# Reading a Nanobody Interface: Edits Against a Streptococcal Glycosyltransferase

The surface covered here is a mixed patch near the start of the target chain: a basic, flexible beginning, a short greasy strand, and polar loops around them. The target is a family 2 glycosyltransferase protein from *Streptococcus agalactiae*; enzymes of this family transfer sugars from activated donors. The binder is a nanobody, a single antibody domain that grips mainly through three loops, CDR1 to CDR3. Structures and outcomes alike are computed by a model that judges the interface; none is measured.

Target sequence: MEKRILVSIIIPIYNSEAYLKECVQSVLQQTHPLIEVILIDDGSTDNSGGICDNLSQEDNRILVFHKKNGGVSSARNLGLDKSTGEFITFVDSDDFVAPNMIEIMLKNLITENADIAEV

Starting binder sequence: EVQLVESGGGLVQPGGSLRLSCTASGMKFDTNFMGWYRQAPGNQRELAATISDLGYADYADSVKGRFTISRDKNTVYLQMNSLKPEDTAVYYCHLEEYYGGRLDSDYWGQGTQVTVSS

Predicted structure:
Amino acid sequence: MEKRILVSIIIPIYNSEAYLKECVQSVLQQTHPLIEVILIDDGSTDNSGGICDNLSQEDNRILVFHKKNGGVSSARNLGLDKSTGEFITFVDSDDFVAPNMIEIMLKNLITENADIAEV
Amino acid sequence: EVQLVESGGGLVQPGGSLRLSCTASGMKFDTNFMGWYRQAPGNQRELAATISDLGYADYADSVKGRFTISRDKNTVYLQMNSLKPEDTAVYYCHLEEYYGGRLDSDYWGQGTQVTVSS
Repeated sequence: MEKRILVSIIIPIYNSEAYLKECVQSVLQQTHPLIEVILIDDGSTDNSGGICDNLSQEDNRILVFHKKNGGVSSARNLGLDKSTGEFITFVDSDDFVAPNMIEIMLKNLITENADIAEV
Repeated sequence: EVQLVESGGGLVQPGGSLRLSCTASGMKFDTNFMGWYRQAPGNQRELAATISDLGYADYADSVKGRFTISRDKNTVYLQMNSLKPEDTAVYYCHLEEYYGGRLDSDYWGQGTQVTVSS
């Protein structure tokens, strides 16, 4: 039986109120069921922080952390510090992701780890 | 207070079929896996089949192509075809509930006996 795999999806956020909800909704629609979505609000001055908080109340796979603005690298580092998944990926707050993004990513990674014939 | 109610076991001849069902009540979280483990006398309990809340199924090699797991919300079914004497076991319904991507709790049914003998 295959191991149950948690994937951490880190989304750094700065002043993305126009795109953020649609981005996170696309991430939540993954065919792979075990995800944690880590929203790092990098000191937003628009309604991004409020949107993050509302989304986390609606889905318990979403974790929100607010920090003072320090740039995308500092937000990614905090996301890494808070992540607990076996695999980690980043999504930009203005992107949309396909429903099978995580499923495909895991199939590729597992195949590379376990399949000597593909190397 | 999660409760798992199983049904469908019994005695069948080799090559026969049985369908197990299990209904979970009191579930707390949308992210979960339901499935069936089995334990033959003298052996450890082993996974037979599992299915996620999204319908993603997985099977032990020993049952692939013969067993089909399916799910309707909080009820899981195991269609067992082409049964063999080695499928004789107590079959346990199992529920894993996840919160924040992590296992919160897991639960077991009381078990139902499946006996395959000529």

Residues are numbered sequentially along each chain. In the starting model, binder F33 (CDR1) lies against target R4, P33 and L34. From CDR2, T50 meets target M1 and hydrogen-bonds to R4, S52 touches P33, and D58 hydrogen-bonds to the backbone of E2, although both D58 and E2 are acidic. Framework residue L47 also rests on M1. In CDR3, E96 forms a salt bridge with target R4, Y98 covers L34, Y99 sits on N60, the backbone of G100 hydrogen-bonds to N60, and R102 leans on T84.

Each variant below is compared with the working design, the best predicted binder up to that point.

## 1. R102H

The edit replaces a long, charged arginine in CDR3 with histidine. In the starting design, R102 packs against target T84. The edit is predicted to stabilize the complex with the target, so R102H enters the working design. In the model, H102 packs on target L6 and hydrogen-bonds to T84. A likely reason is that the smaller, aromatic ring can serve a greasy neighbor and a polar one together.

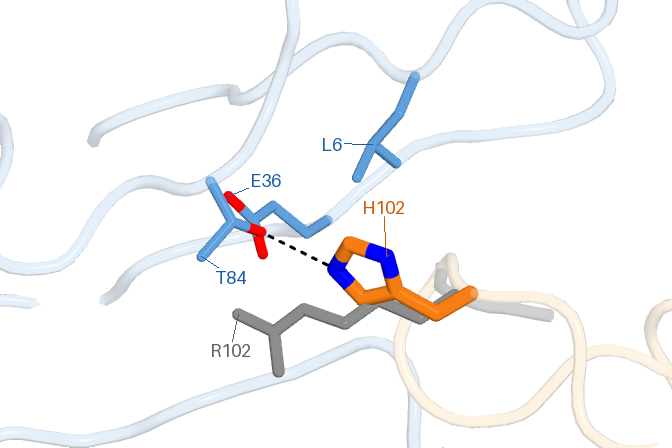
R102H in CDR3, with the old side chain in gray, the new one in orange, and target residues L6, E36 and T84 in blue. The close-ups each come from a single predicted structure, whose polar contacts are dashed; a bond that most other predictions lack is treated as absent in the text.

## 2. Y98S

Y98, also in CDR3, lays its aromatic ring on target L34. The edit puts a small, polar serine there. It is expected to make binding much weaker, and the working design keeps Y98. The model finds no placement of the variant that it trusts, so there are no new contacts to read. Serine probably offers too little nonpolar surface to cover L34.

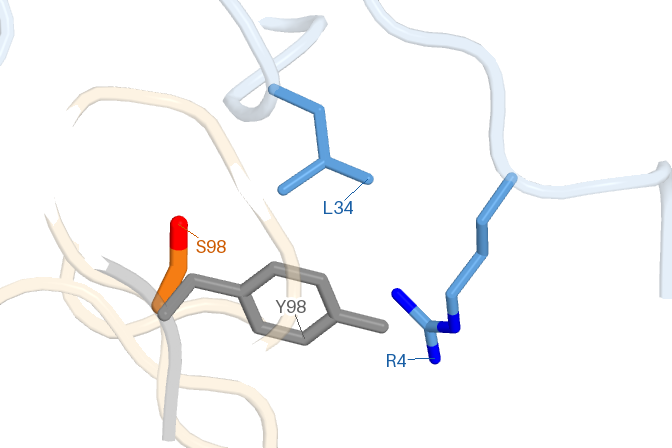
Y98S in CDR3, shown with target residues R4 and L34.

## 3. Y99G

The neighboring tyrosine, Y99, packs on target N60. Glycine removes the whole side chain. The predicted change in binding is a large decrease, and Y99 stays. Here too the modelled pose is unreliable. The simplest inference is that glycine leaves nothing to rest against N60.

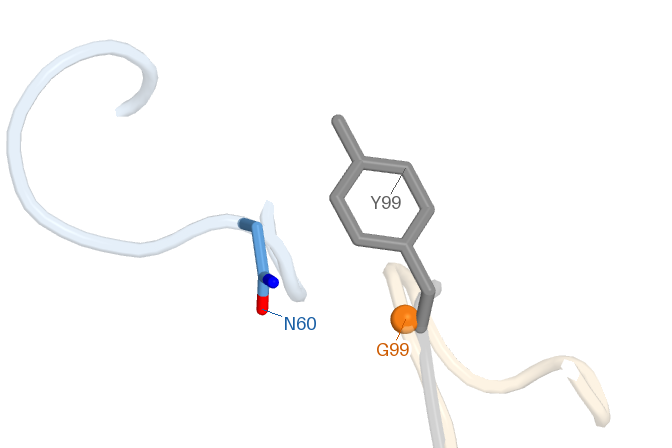
Y99G in CDR3, shown with target residue N60.

## 4. F33W

F33 in CDR1 touches three target residues, R4, P33 and L34. The edit keeps an aromatic side chain but makes it larger. The variant is likely a far poorer binder than the working design, by the model's estimate, and F33 is retained. No dependable pose emerges. Tryptophan may simply be too bulky for the space that phenylalanine fills.

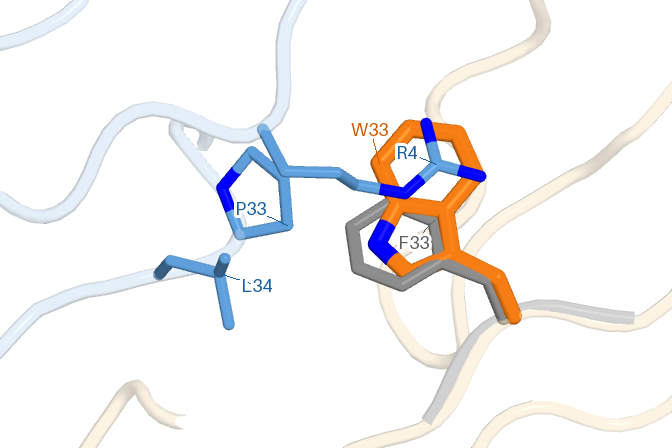
F33W in CDR1, laid onto the earlier design's pose, with target residues R4, P33 and L34.

## 5. F33L

The same position, with the same three target neighbors, now receives leucine, which is greasy but smaller and not aromatic. The computed verdict is a heavy loss, and F33 again remains. The model cannot place this variant with confidence either. Taken with F33W, the result suggests that the site wants an aromatic ring of about phenylalanine's size.

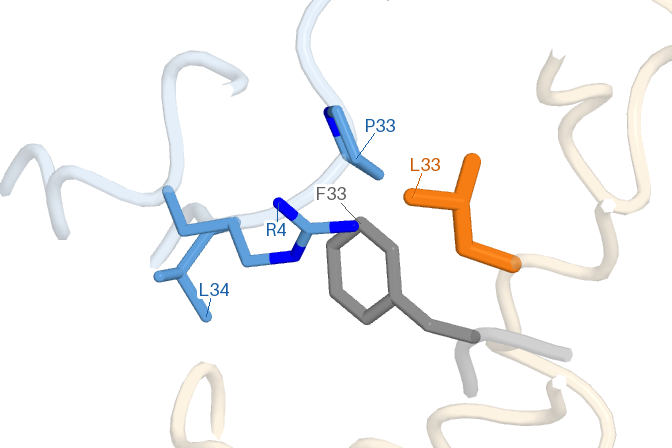
F33L in CDR1, shown with target residues R4, P33 and L34.

## 6. Y98T

This edit returns to Y98 and its packing on target L34. Threonine is small like serine but carries an extra methyl group. The edit is predicted to destabilize the complex severely, so the working design is unchanged. Once more the pose is too uncertain to interpret. The added methyl probably still falls well short of the surface a tyrosine ring provides.

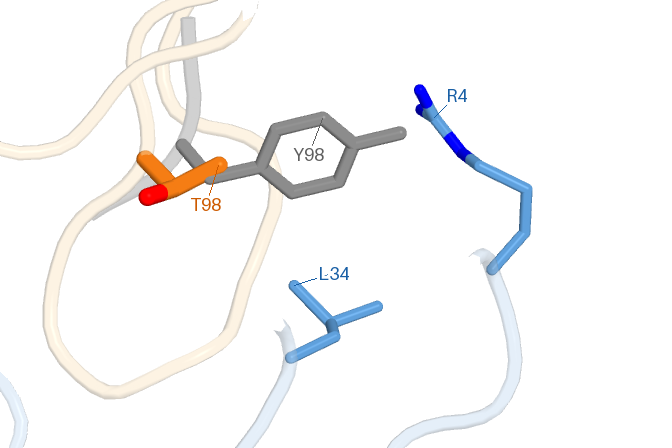
Y98T in CDR3, shown with target residues R4 and L34.

## 7. G101S

G101 lies in CDR3 beside H102 and only brushes target L6, L34 and I35. The edit adds a small, polar side chain. It is expected to make binding much weaker, and G101 is kept. S101 does gain packing on target L6 and E36, but H102 loses both its packing on L6 and its hydrogen bond to T84. Elsewhere, L47 moves from M1 to E2, and Y37 picks up M1. Even serine's modest bulk may be too much at this crowded point.

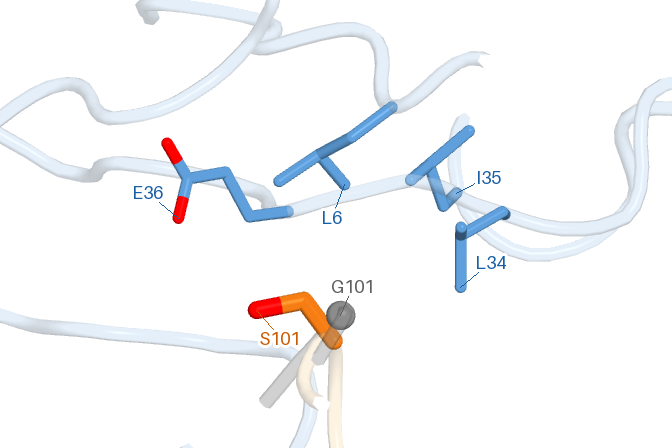
G101S in CDR3, shown with target residues L6, L34, I35 and E36.

## 8. Y99L

Y99, which packs on target N60, is now replaced by leucine, a sizeable side chain without a ring or a hydroxyl. The predicted change in binding is a decrease, though not one of the large ones, and Y99 stays. L99 still packs on N60, yet the hydrogen bond from the backbone of G100 to N60 disappears. Bulk alone seems insufficient; a polar aromatic side chain probably suits this polar neighbor better.

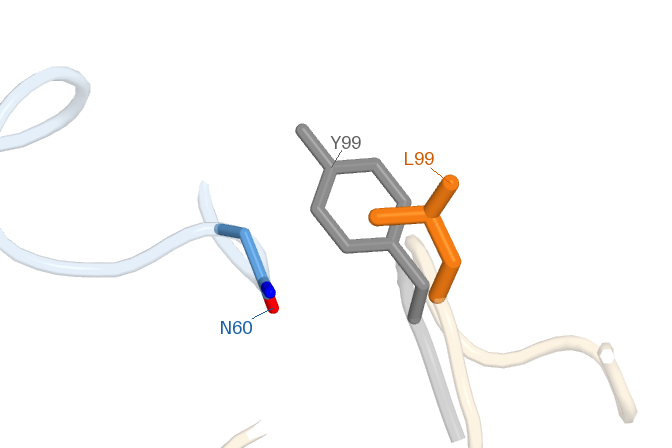
Y99L in CDR3, shown with target residue N60.

## 9. L54K

L54 sits in CDR2 and makes only light contact with target Q30, T31, H32 and P33. The edit exchanges a greasy side chain for a long, positively charged one. The variant is likely a better binder than the working design, on the model's reckoning, and L54K is carried forward alongside R102H. The contacts do not explain why: K54 comes near target R61, which has the same charge, and the only gain listed elsewhere is L47 packing on E2.

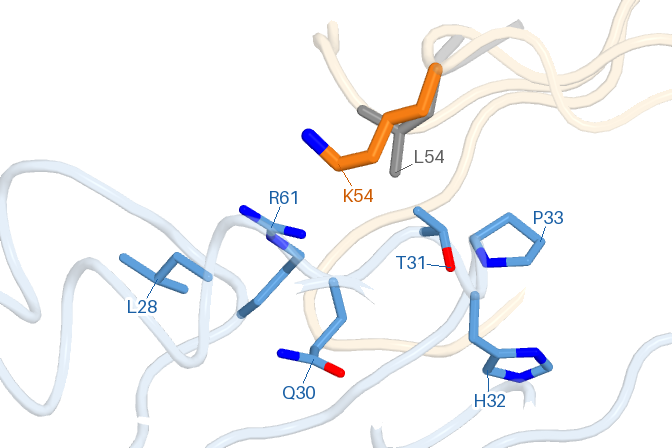
L54K in CDR2, shown with target residues L28, Q30, T31, H32, P33 and R61.

## 10. D58N

In the working design, D58 of CDR2 lies close to target E2, another acid. Asparagine has nearly the same size but no charge, so the edit would relieve that repulsion. The computed verdict is nonetheless a heavy loss, and D58 is retained. The model offers no trustworthy pose, and proximity to E2 alone would have suggested the opposite result. Something other than that pairing must matter here.

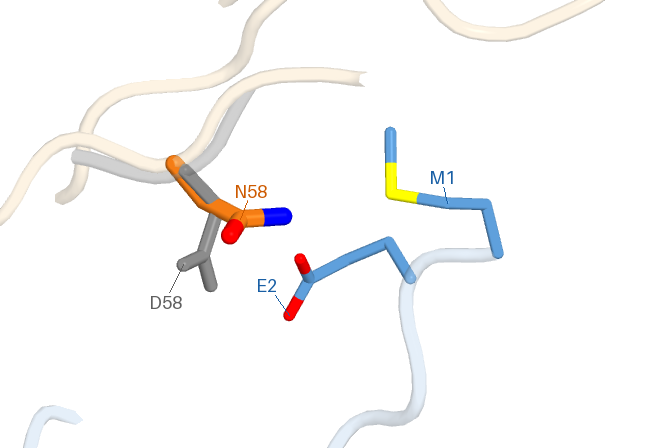
D58N in CDR2, laid onto the earlier design's pose, with target residues M1 and E2.

## 11. S52V

S52, in the same loop, packs on target P33. Valine is bulkier and nonpolar. The edit is predicted to destabilize the complex severely, so S52 stays. V52 still packs on P33, and F33 gains contacts with K3 and L34. Against that, T50 loses its hydrogen bond to R4, Y56 leaves P33, and L47 leaves E2. The extra bulk probably disturbs the neighbors more than it helps.

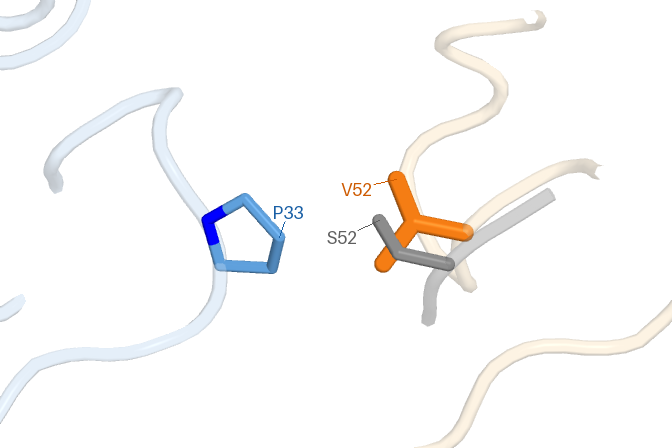
S52V in CDR2, shown with target residue P33.

## 12. D58R

Position 58, still an aspartate near target E2, now takes arginine, which reverses the charge. On paper, a positive side chain could pair with E2. The edit is expected to make binding much weaker, and D58 remains. The pose is again unreliable. Both edits here remove a negative charge, and basic K3 and R4 lie close by in the target chain, so an acid may be favored for their sake.

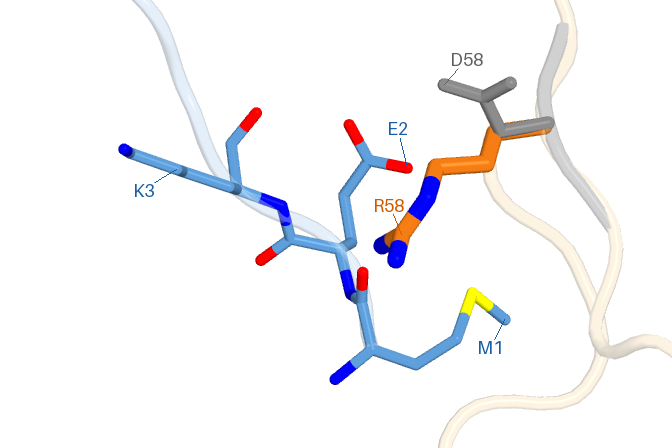
D58R in CDR2, laid onto the earlier design's pose, with target residues M1, E2 and K3.

## 13. Y59R

Y59 is next along the chain but has no steady contact with the target. The edit swaps its ring for a long, charged side chain. The predicted change in binding is essentially none, and the working design keeps Y59. R59 makes no steady contact either, though F33 gains packing on target L34. A side chain that does not engage the target would be expected to have little influence.

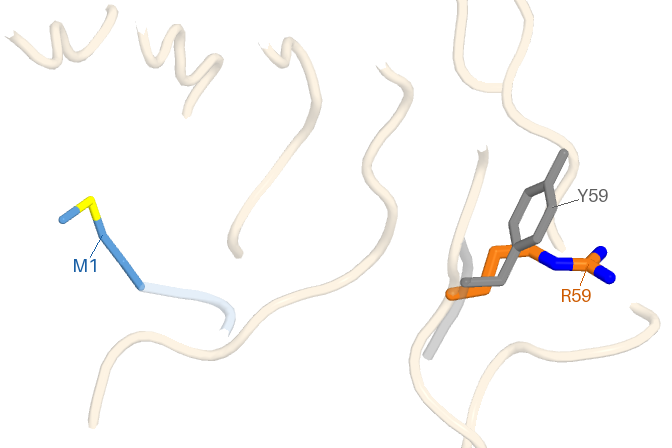
Y59R in CDR2, shown with target residue M1.

## 14. Y56G

Y56 of CDR2 packs on target P33. Glycine gives up that side chain entirely. The variant is likely a better binder than the working design, the model suggests, and Y56G joins R102H and L54K. G56 itself only grazes K3. Around it, F33 gains packing on K3 and L34, and K54 gains T31, while L47 loses E2. Removing the bulky ring may let its neighbors fit more closely.

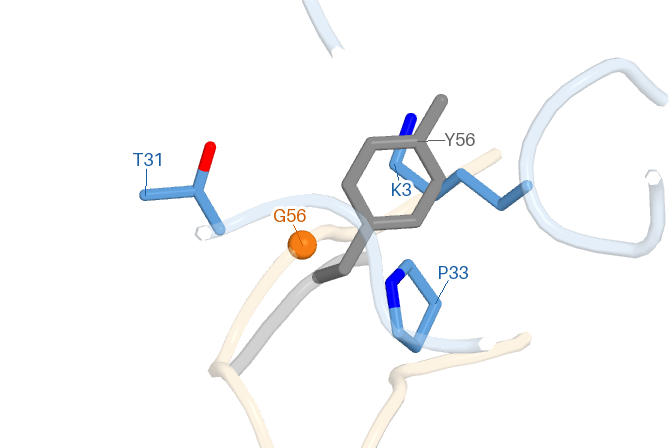
Y56G in CDR2, shown with target residues K3, T31 and P33.

## 15. T31I

T31 of the binder, in CDR1, lightly touches target P33, L34 and R61. Isoleucine is larger and wholly nonpolar. The computed verdict is a loss, and T31 is kept. I31 packs on target R61 and no longer registers against P33 or L34. A greasy side chain is probably a poor partner for a charged arginine.

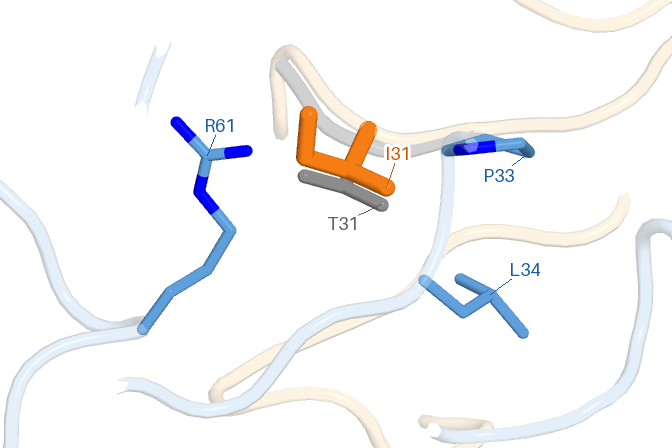
T31I in CDR1, shown with target residues P33, L34 and R61.

## 16. D53S

D53 of CDR2 makes slight contact with target P33. Serine is smaller and uncharged. The edit is predicted to destabilize the complex, so D53 stays. S53 has no steady contact with the target. Losing so light a touch hardly accounts for the result, and the contacts offer no fuller explanation.

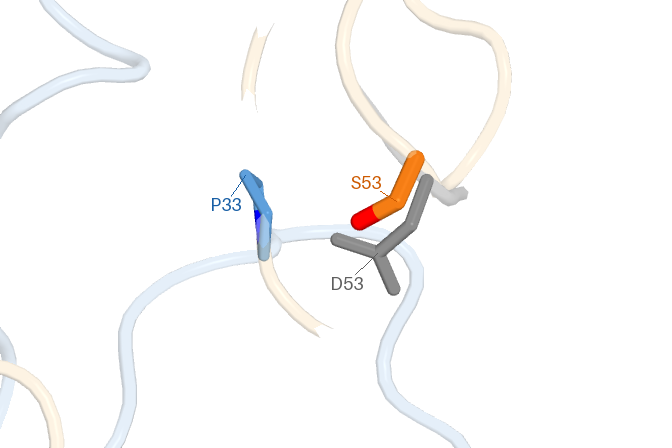
D53S in CDR2, shown with target residue P33.

## The final design

The best predicted binder combines R102H, L54K and Y56G, and it is modelled as far better than the starting design.

Final binder sequence: EVQLVESGGGLVQPGGSLRLSCTASGMKFDTNFMGWYRQAPGNQRELAATISDKGGADYADSVKGRFTISRDKNTVYLQMNSLKPEDTAVYYCHLEEYYGGHLDSDYWGQGTQVTVSS

In its confidently modelled interface, F33 reaches target K3, R4, P33 and L34. K54 packs on T31 and P33 despite lying near R61, and H102 holds L6 and T84. D58 now forms a salt bridge with K3, which supports the earlier inference about its charge.

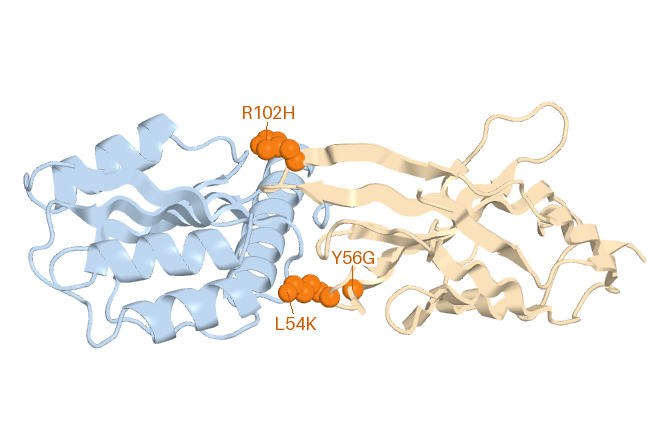
The whole final complex, with the target in pale blue, the binder in pale orange, and side chains that differ from the start as orange spheres.

## What this target wants from a binder

The predictions favor an aromatic core over the target's P33 and L34. Position 33 appears to need phenylalanine itself, since both a larger ring and a smaller greasy side chain fare far worse. Position 98 calls for a large aromatic residue over L34, not a small polar one. Position 99 favors tyrosine against N60: leucine is a partial substitute at best, and glycine a very poor one.

Around that core, charge and size matter. An acid at position 58 suits the basic start of the target, and E96 pairs with R4, though no edit tests it. Histidine at 102 is favored over arginine beside L6 and T84. Lysine at 54 is favored over leucine, for reasons the contacts leave open.

Compactness matters too. The predictions favor glycine at 56 and 101 and serine at 52, where added bulk seems to cost neighboring contacts. They advise against a greasy residue at 31 near R61, and against replacing D53 with serine. Position 59 appears tolerant, at least of arginine. The broader lesson is to judge an edit by what it does to its neighbors as well as by its own contacts: S101 gains contacts in a variant predicted to be far worse, while G56 gives one up in a variant predicted to be better.